The starting design is an antibody Fv whose heavy and light chains both rest against a DUF1851 domain-containing protein from Pseudomonas.

Target: MDVIQAIRESWGWVGIDPIEVVGFTGFGNLMIKDGQARYWRLCPETLSCEMIAQTREALDEISKDQAFLRGWYLQPMAEQAEKMLGPLAPGEVYHFVISPVLGGEYDMSNVRCINHVEQIRFCGDLALQIRDLPDGATVRLRVVD

Starting design: VH: QVQLQESGPGLVAPSQSLSITCTVSGFSLIFFDMNWVRQPPGKGLEWLGMIISRRFRFYNSALKSRLSISKDNSKSQVFLKMNSLHTDDTARYYCARDAFGGMDYWGQGTTLTVSS VL: DIVLTQSPASLSASVGETVTITCRASGNLYGVVAWYQQKQGKSPQLLVYYTDYLEDGVPSRFSGSGSGTQYSLKINSLQPDDFGSYYCQHYGSLPLTFGGGTKLEIK

A model of the two together, with the target as the first chain:
């Protein structure tokens, strides 16, 4: 419930009408069914939320692609994060503190555990703030805590 | 079956611009980031840039001022533009699908010759 | 930008030998390294990603290793089909870069 509301409030500007989360991963990738039974992927790593399938059958075909699953699970990163940071508590995800698309490194020093609802809101608000910036524009990020 | 195919002009004069189209099939560009890589005759691979989602574009630092990458998800096409061509830009140009941590499918490439 | 230096630049070996190709980086790659094989006149093919994960269909005689700034590709018991050029590439940060290549020739 909190997850759906967070998606609606912080990502609704992309045009998603979220009804159901049908899957999620350790780095917080979300598969979301909308009100028209279409399927969206919300990706915190790349600050994106895009419709990826218009039917369940199309989603099932995508789910057979091992290369898609590689980017969906980020399995080597998730395994390393579990070793370095410990297993996730309920409601937690691994999170890149500085998004890789904004200059963050793919390293465990740039990863911590956070609440998944907080990740969804933070990433959605950030994605909105930068949506209209030209390629190569400088973004100053301020890490709190 | 995943396929990528580049098409471009083949021969271009110096100072003109290059446009190459990569047409993909067997997967959706929405799911995968796309790279451009070139290889001069007899030399190694040089990464040119990539497009992540429909928003983020990253370029080789030495070529950044001359490069533009875009895509059209509905046409399954990725585009590379390069301005102010030099003879040193003579190479085979590839598009490649990024499967995070590695480029798992490559086109056959298209040869560009820059000659006066 | 991270510079990748491969060594050796060229290597001659016989079928049945074991060879190792190295990739040294100017900065930490955090294990996000891929290796490619390119045969004469063909497109590159992915062999290894994330240092030591084999791409589907790649023979188990190929193996990757390394950490930090030093990475290697090992080919056990060379087969005739293994001769060609090999490239390392990183994805530890943007922009991506390739190594200069290693040409593996039959002795």
């Amino acid at each position: 419930m909190d997850v759906i509301q967070a998606i609606r409030e912080s990502w609704g500007w992309v045009g998603i009408d979220p009804i159901e989360v049908v899957g999620f991963t350790g780095f917080g990738n979300l598969m979301i069914k909308d009100g028209q039974a279409r399927y969206w992927r919300l990706c915190p790593e790349t600050l994106s939320c895009e419709m990826i399938a218009q039917t369940r059958e199309a989603l099932d075909e995508i789910s057979k692609d091992q290369a898609f699953l590689r980017g969906w699970y980020l399995q080597p990163m998730a395994e390393q994060a579990e070793k370095m940071l410990g297993p996730l508590a309920p409601g937690e995800v691994y999170h890149f503190v500085i998004s890789p698309v904004l200059g963050g490194e793919y390293d465990m020093s740039n990863v911590r555990c956070i609440n998944h609802v907080e990740q969804i809101r933070f990433c959605g608000d950030l994605a909105l703030q930068i949506r209209d910036l030209p390629d190569g524009a400088t973004v100053r990020l301020r890490v709190v805590d | 079956q995943v396929q990528l195919q580049e098409s471009g002009p083949g021969l271009v004069a110096p100072s003109q611009s290059l446009s190459i189209t990569c047409t993909v099939s067997g997967f959706s560009l929405i799911f995968f980031d796309m790279n451009w890589v070139r290889q001069p005759p007899g030399k190694g691979l040089e990464w040119l840039g990539m497009i992540i989602s429909r928003r983020f574009r990253f370029y080789n630092s030495a070529l950044k001022s001359r490069l533009s990458i875009s895509k059209d998800n509905s046409k399954s096409q990725v585009f590379l533009k390069m301005n102010s061509l030099h003879t040193d830009d003579t190479a085979r140009y590839y598009c490649a699908r990024d499967a995070f941590g590695g480029m798992d499918y490559w086109g056959q490439g298209t040869t560009l010759t820059v000659s006066s | 930008d991270i510079v990748l230096t491969q060594s050796p630049a060229s290597l001659s070996a016989s079928v049945g030998e074991t060879v190792t190709i190295t990739c040294r980086a100017s900065g930490n790659l955090y294990g996000v390294v891929a290796w490619y094989q390119q045969k004469q006149g063909k497109s590159p093919q992915l062999l290894v990603y994330y240092t030591d994960y084999l791409e589907d269909g790649v023979p188990s005689r190929f193996s990757g290793s390394g950490s930090g700034t030093q990475y290697s590709l090992k080919i056990n018991s060379l087969q005739p089909d293994d001769f060609g050029s090999y490239y390392c590439q990183h994805y530890g940060s943007l922009p991506l870069t390739f190594g200069g290549g290693t040409k593996l020739e039959i002795k």

Residues are numbered sequentially along each chain, without an antibody numbering scheme. All structures and effects here are computed, not measured, and come from comparing predicted interfaces.

Heavy-chain CDR-H1 lies on the target's I52, I62 and F68, while CDR-H2 covers target V101 and I130 and forms a salt bridge with D135. In CDR-H3, heavy-chain F100 sits against target L74, M77 and Y106. The light chain extends the interface across target R70, P76, E79 and the loop from E105 to D107. Each candidate is compared with the parent, meaning the best design so far.

Heavy-chain G101, in CDR-H3, has no side chain and makes no steady contact with the target. Is binding worse or better with G101L?

Prediction: Much better. The leucine packs against target Y106, and neighbouring heavy-chain F100 gains target G71, although light-chain Y91 and G92 lose their hold on Y106. A hydrophobic side chain probably fills space that glycine leaves empty, and it may also steady the loop. This candidate becomes the parent.

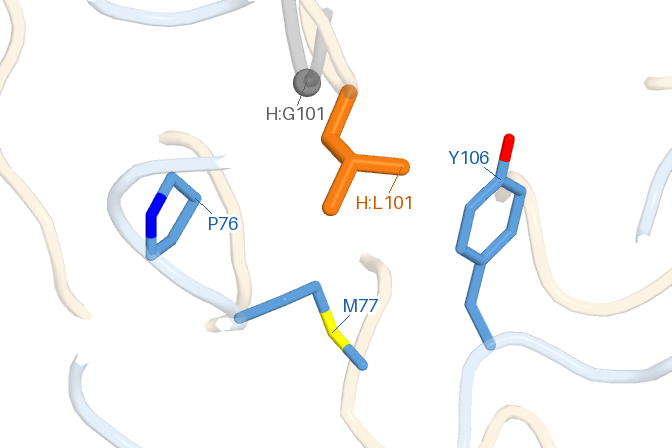
Heavy-chain G101L with target P76, M77 and Y106, showing the old residue in gray, the new one in orange and the target in blue. These views use one predicted model apiece and draw its polar contacts as dashes; the discussion ignores those that don't recur across predictions.

Light-chain Y91, in CDR-L3, now only grazes target Y106. True or false: Y91Q makes the antibody a weaker binder?

Prediction: False; its binding barely shifts. Glutamine likewise just brushes Y106, so the aromatic ring seems to contribute little in this parent. The tyrosine stays.

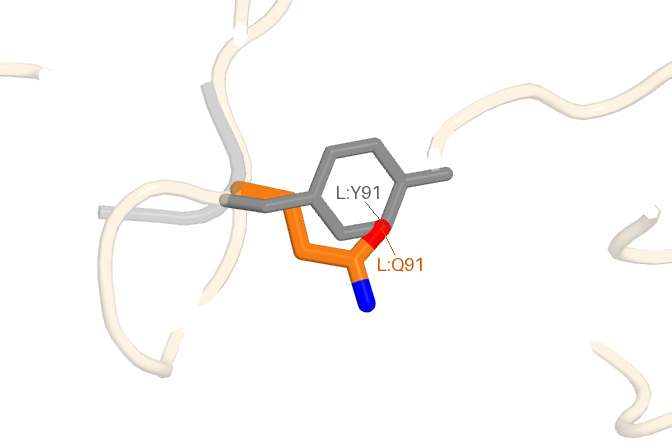
Light-chain Y91Q, with no target residue near enough to be drawn.

Light-chain V32, in CDR-L1, rests against target Y106. What verdict describes the consequence of V32L for binding?

Prediction: Decline. Leucine still touches Y106, but heavy-chain L101 no longer does. Light-chain Y50 also loses target Q80, and heavy-chain R54 loses its backbone hydrogen bond to target E50. The longer side chain may crowd the space around Y106 and nudge the whole Fv. Valine is kept.

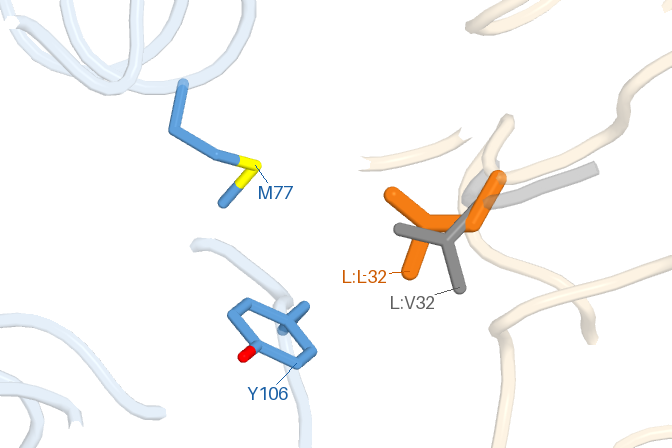
Light-chain V32L beside target M77 and Y106.

Heavy-chain A99, in CDR-H3, hydrogen-bonds through its backbone to target R70. What happens to affinity when A99W is introduced?

Prediction: Affinity falls sharply. The complex can no longer be modelled with confidence, so there are no new contacts to trust. A backbone hydrogen bond requires a close approach, and the likely problem is that a bulky indole has no room against this target helix. The mutation is dropped.

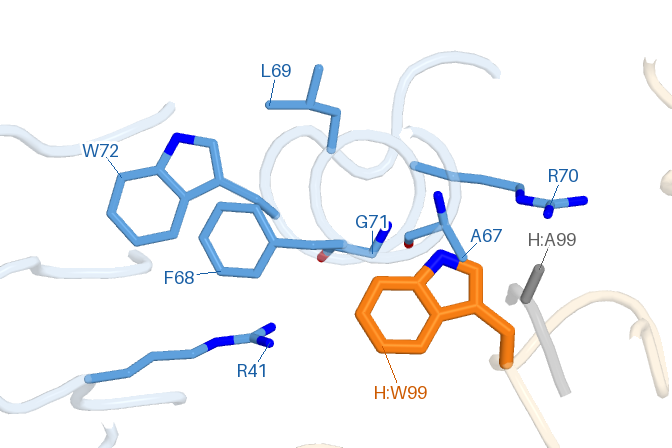
Heavy-chain A99W with target R41 and the stretch from A67 to W72.

Heavy-chain L101 packs against target Y106 in the parent. Is binding worse or better with L101N?

Prediction: Much worse. Here too the Fv finds no reliable placement on the target. Asparagine is close to leucine in size, but its amide needs hydrogen-bond partners. Since leucine outperforms both glycine and asparagine, the position appears to reward hydrophobic bulk in particular. Leucine remains.

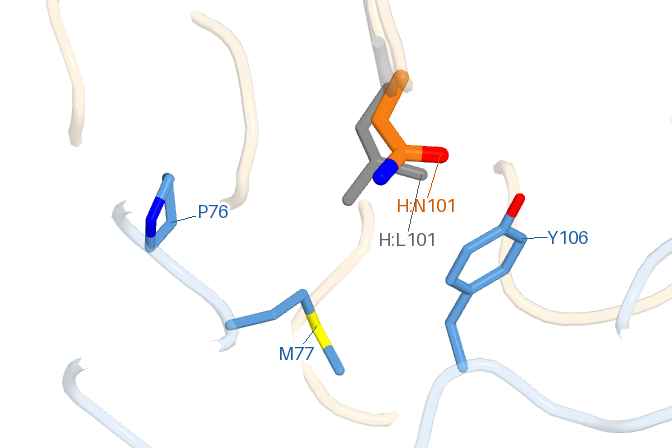
Heavy-chain L101N near target P76, M77 and Y106.

Light-chain L94, in CDR-L3, makes only glancing contact with target P100. True or false: L94R weakens binding?

Prediction: False; the antibody becomes a stronger binder. Arginine hydrogen-bonds to target Y106, and light-chain G92 recovers its backbone-to-backbone hydrogen bond with the same residue, while light-chain Y50 lets go of target Q80. A long polar side chain seems able to secure this target loop in a way leucine cannot. The parent now carries heavy-chain G101L + light-chain L94R.

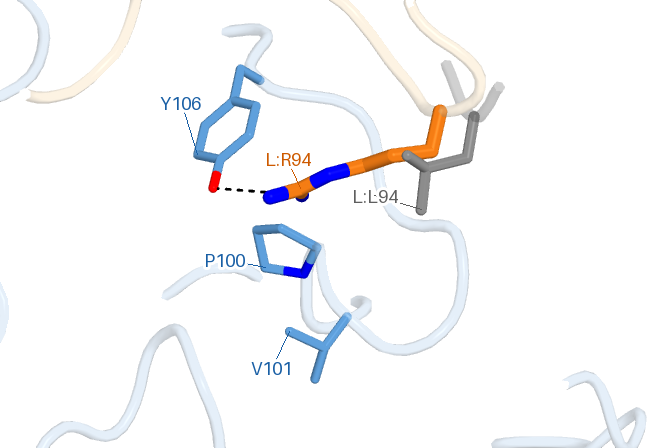
Light-chain L94R with target P100, V101 and Y106.

Heavy-chain F100 nestles among target R70, G71, L74, P76, M77 and Y106. What does F100Y do to binding?

Prediction: Nothing. Tyrosine keeps R70, G71, L74 and M77 and reaches target E45, but gives up P76 and Y106. Light-chain V32 also comes away from Y106. The pocket apparently accepts the added hydroxyl, with gains and losses roughly cancelling. Phenylalanine stays.

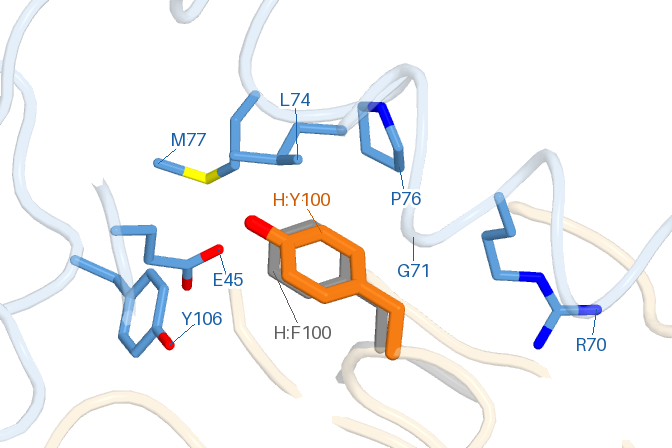
Heavy-chain F100Y amid target E45, R70, G71, L74, P76, M77 and Y106.

Heavy-chain F31, in CDR-H1, lies against the hydrophobic target residues I52, I62 and F68. What happens to affinity with F31A?

Prediction: Affinity rises. Alanine still touches F68, and its backbone now hydrogen-bonds to target R41. Nearby, heavy-chain S28 picks up target I62, heavy-chain F32 meets target D65, and heavy-chain R97 forms a salt bridge with D65. Farther off, heavy-chain L101 loses target Y106. The ring, for all its contacts, may have been propping the loop away from the surface, so that removing it lets the neighbours settle in. F31A joins the parent.

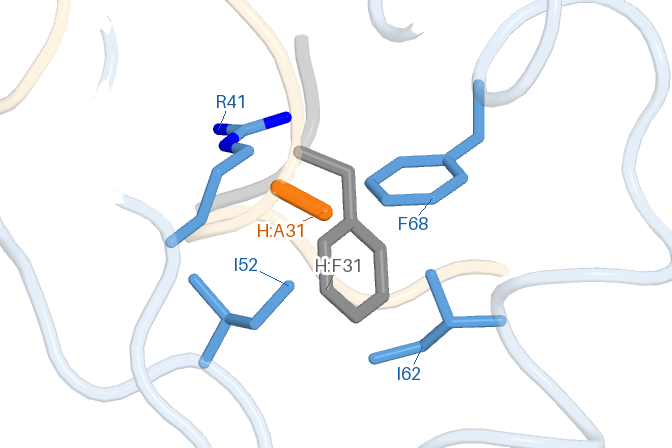
Heavy-chain F31A with target R41, I52, I62 and F68.

Next door, heavy-chain I30 leans on I52, in a strand of the target. Is binding worse or better with I30Q?

Prediction: Neither; it is essentially unchanged. Glutamine keeps that packing and adds a hydrogen bond to the I52 backbone, and heavy-chain A31 gains target I62. However, heavy-chain R54 loses a salt bridge with target E50, which may offset those additions. The parent keeps isoleucine.

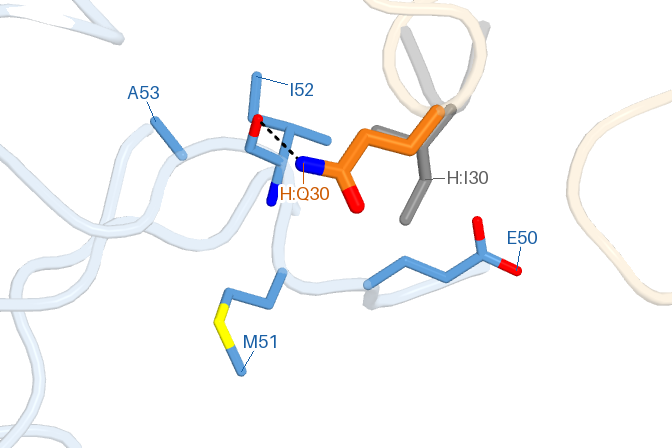
Heavy-chain I30Q alongside target E50, M51, I52 and A53.

Light-chain Y50, in CDR-L2, covers target P76 and M77. True or false: Y50V makes the antibody a weaker binder?

Prediction: False; binding hardly moves. Valine holds P76 but not M77. Heavy-chain L101 shifts from target P76 to Y106, while light-chain V32 loses Y106 and heavy-chain F56 loses target L47. The contacts do not fully explain the even result, but a large ring seems dispensable here. The parent is unchanged.

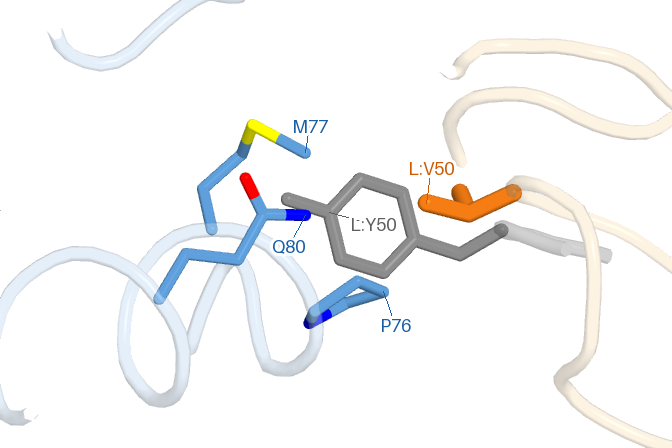
Light-chain Y50V with target P76, M77 and Q80.

The same light-chain Y50, lying on target P76 and M77, can instead keep its ring and shed its hydroxyl. Which verdict sums up the effect of Y50F on binding?

Prediction: None. Phenylalanine retains both contacts and adds target Q80, without a clear benefit. Tyrosine, valine and phenylalanine all touch P76 and fare alike, suggesting that modest nonpolar cover is enough. Tyrosine is retained.

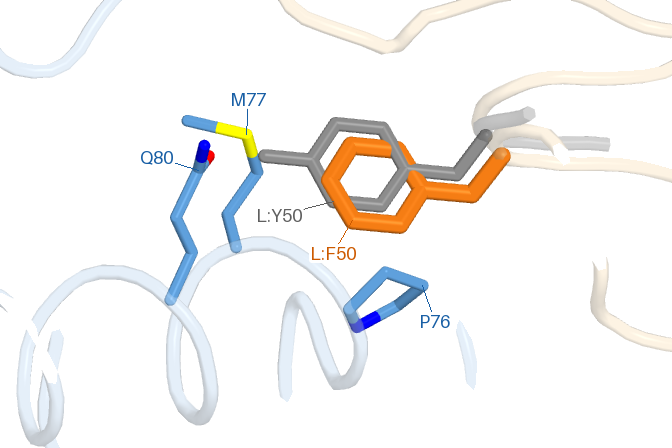
Light-chain Y50F against target P76, M77 and Q80.

Heavy-chain I30 still rests on target I52. What happens to affinity when I30F is introduced?

Prediction: Affinity holds steady. Phenylalanine packs on I52 too, while heavy-chain A31 gains target I62 and heavy-chain R54 packs against target E50. With branched, polar and aromatic side chains all performing similarly, this is probably a permissive spot at the rim of the interface. The mutation is not carried forward.

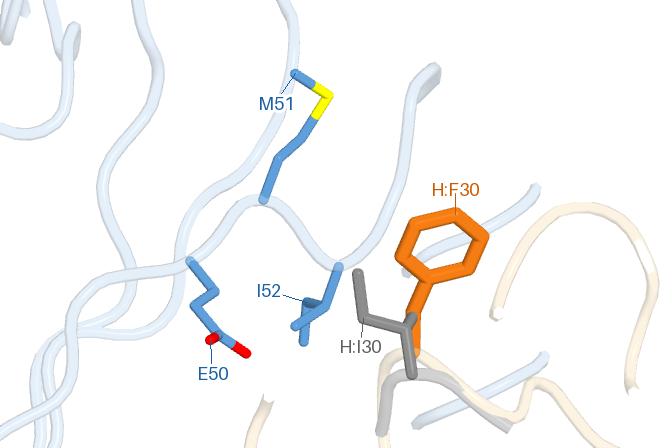
Heavy-chain I30F next to target E50, M51 and I52.

Heavy-chain F100 still contacts target R70, G71, L74, P76, M77 and Y106, but the parent now includes heavy-chain F31A. In this setting, is binding worse or better with F100Y?

Prediction: Neither; it stays about the same. This time the tyrosine hydrogen-bonds to target E45 and keeps P76, though it again loses Y106. Light-chain Y30 gains a hydrogen bond to target E105, while heavy-chain R55, F56 and L101 each give up some contact. In both parents, reaching E45 seems to be a trade with no net profit. Phenylalanine is kept.

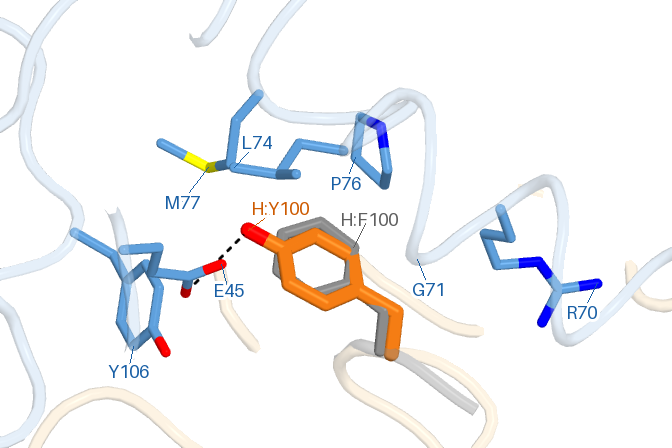
Heavy-chain F100Y in the F31A background, with target E45, R70, G71, L74, P76, M77 and Y106.

Heavy-chain S53, in CDR-H2, just skims target S48 and E50. True or false: S53R weakens binding?

Prediction: False; binding changes little. Arginine hydrogen-bonds to target T46 and packs against T46 and S48, but it also brings a positive charge close to target R41. That repulsion may cancel the gain, as may the loss of packing between heavy-chain F100 and target P76 and between light-chain Y53 and target E79. Serine stays.

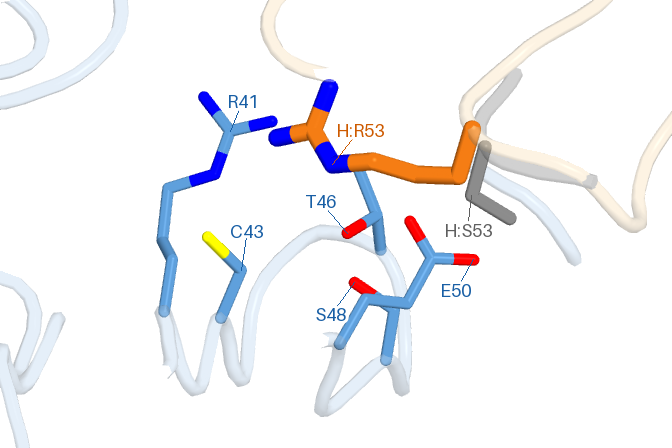
Heavy-chain S53R with target R41, C43, T46, S48 and E50.

The best design overall carries heavy-chain F31A + G101L together with light-chain L94R. Its modelled interface is confident, and it is predicted to bind far better than the starting design.

Final design: VH: QVQLQESGPGLVAPSQSLSITCTVSGFSLIAFDMNWVRQPPGKGLEWLGMIISRRFRFYNSALKSRLSISKDNSKSQVFLKMNSLHTDDTARYYCARDAFLGMDYWGQGTTLTVSS VL: DIVLTQSPASLSASVGETVTITCRASGNLYGVVAWYQQKQGKSPQLLVYYTDYLEDGVPSRFSGSGSGTQYSLKINSLQPDDFGSYYCQHYGSRPLTFGGGTKLEIK

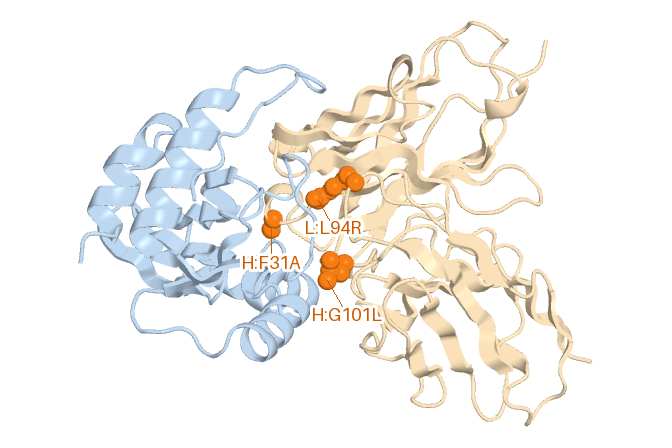
The whole final complex, with the target in pale blue, the binder in pale orange and the side chains that differ from the start as orange spheres.

So what does this target want from a binder? The predictions favor a hydrophobic CDR-H3 pressed into the surface formed by target L74, P76, M77 and Y106. That means an aromatic ring at heavy-chain 100, where phenylalanine and tyrosine both serve, and leucine at heavy-chain 101, which ends up against P76. Around target Y106, they favor a compact valine at light-chain 32 and a hydrogen-bonding arginine at light-chain 94. Alanine is preferred at heavy-chain 31 and 99, where the backbone itself bonds to target R41 and R70, respectively.

The modelled interface also rests on positions that no candidate tests. Heavy-chain I52, F56 and F58 cover target V101. Heavy-chain R54, R57 and R97 pair with target E50, D135 and D65, respectively, and light-chain E55 pairs with target R70. By contrast, heavy-chain 30 and 53 and light-chain 50 and 91 tolerate the mutations tried, and added contacts there bring no predicted gain.

The predictions argue against a large ring at heavy-chain 31 and especially at 99, a polar amide or bare glycine at heavy-chain 101, and extra length at light-chain 32. They favor hydrophobic bulk where there is room to fill, and small side chains where the backbone needs to come close.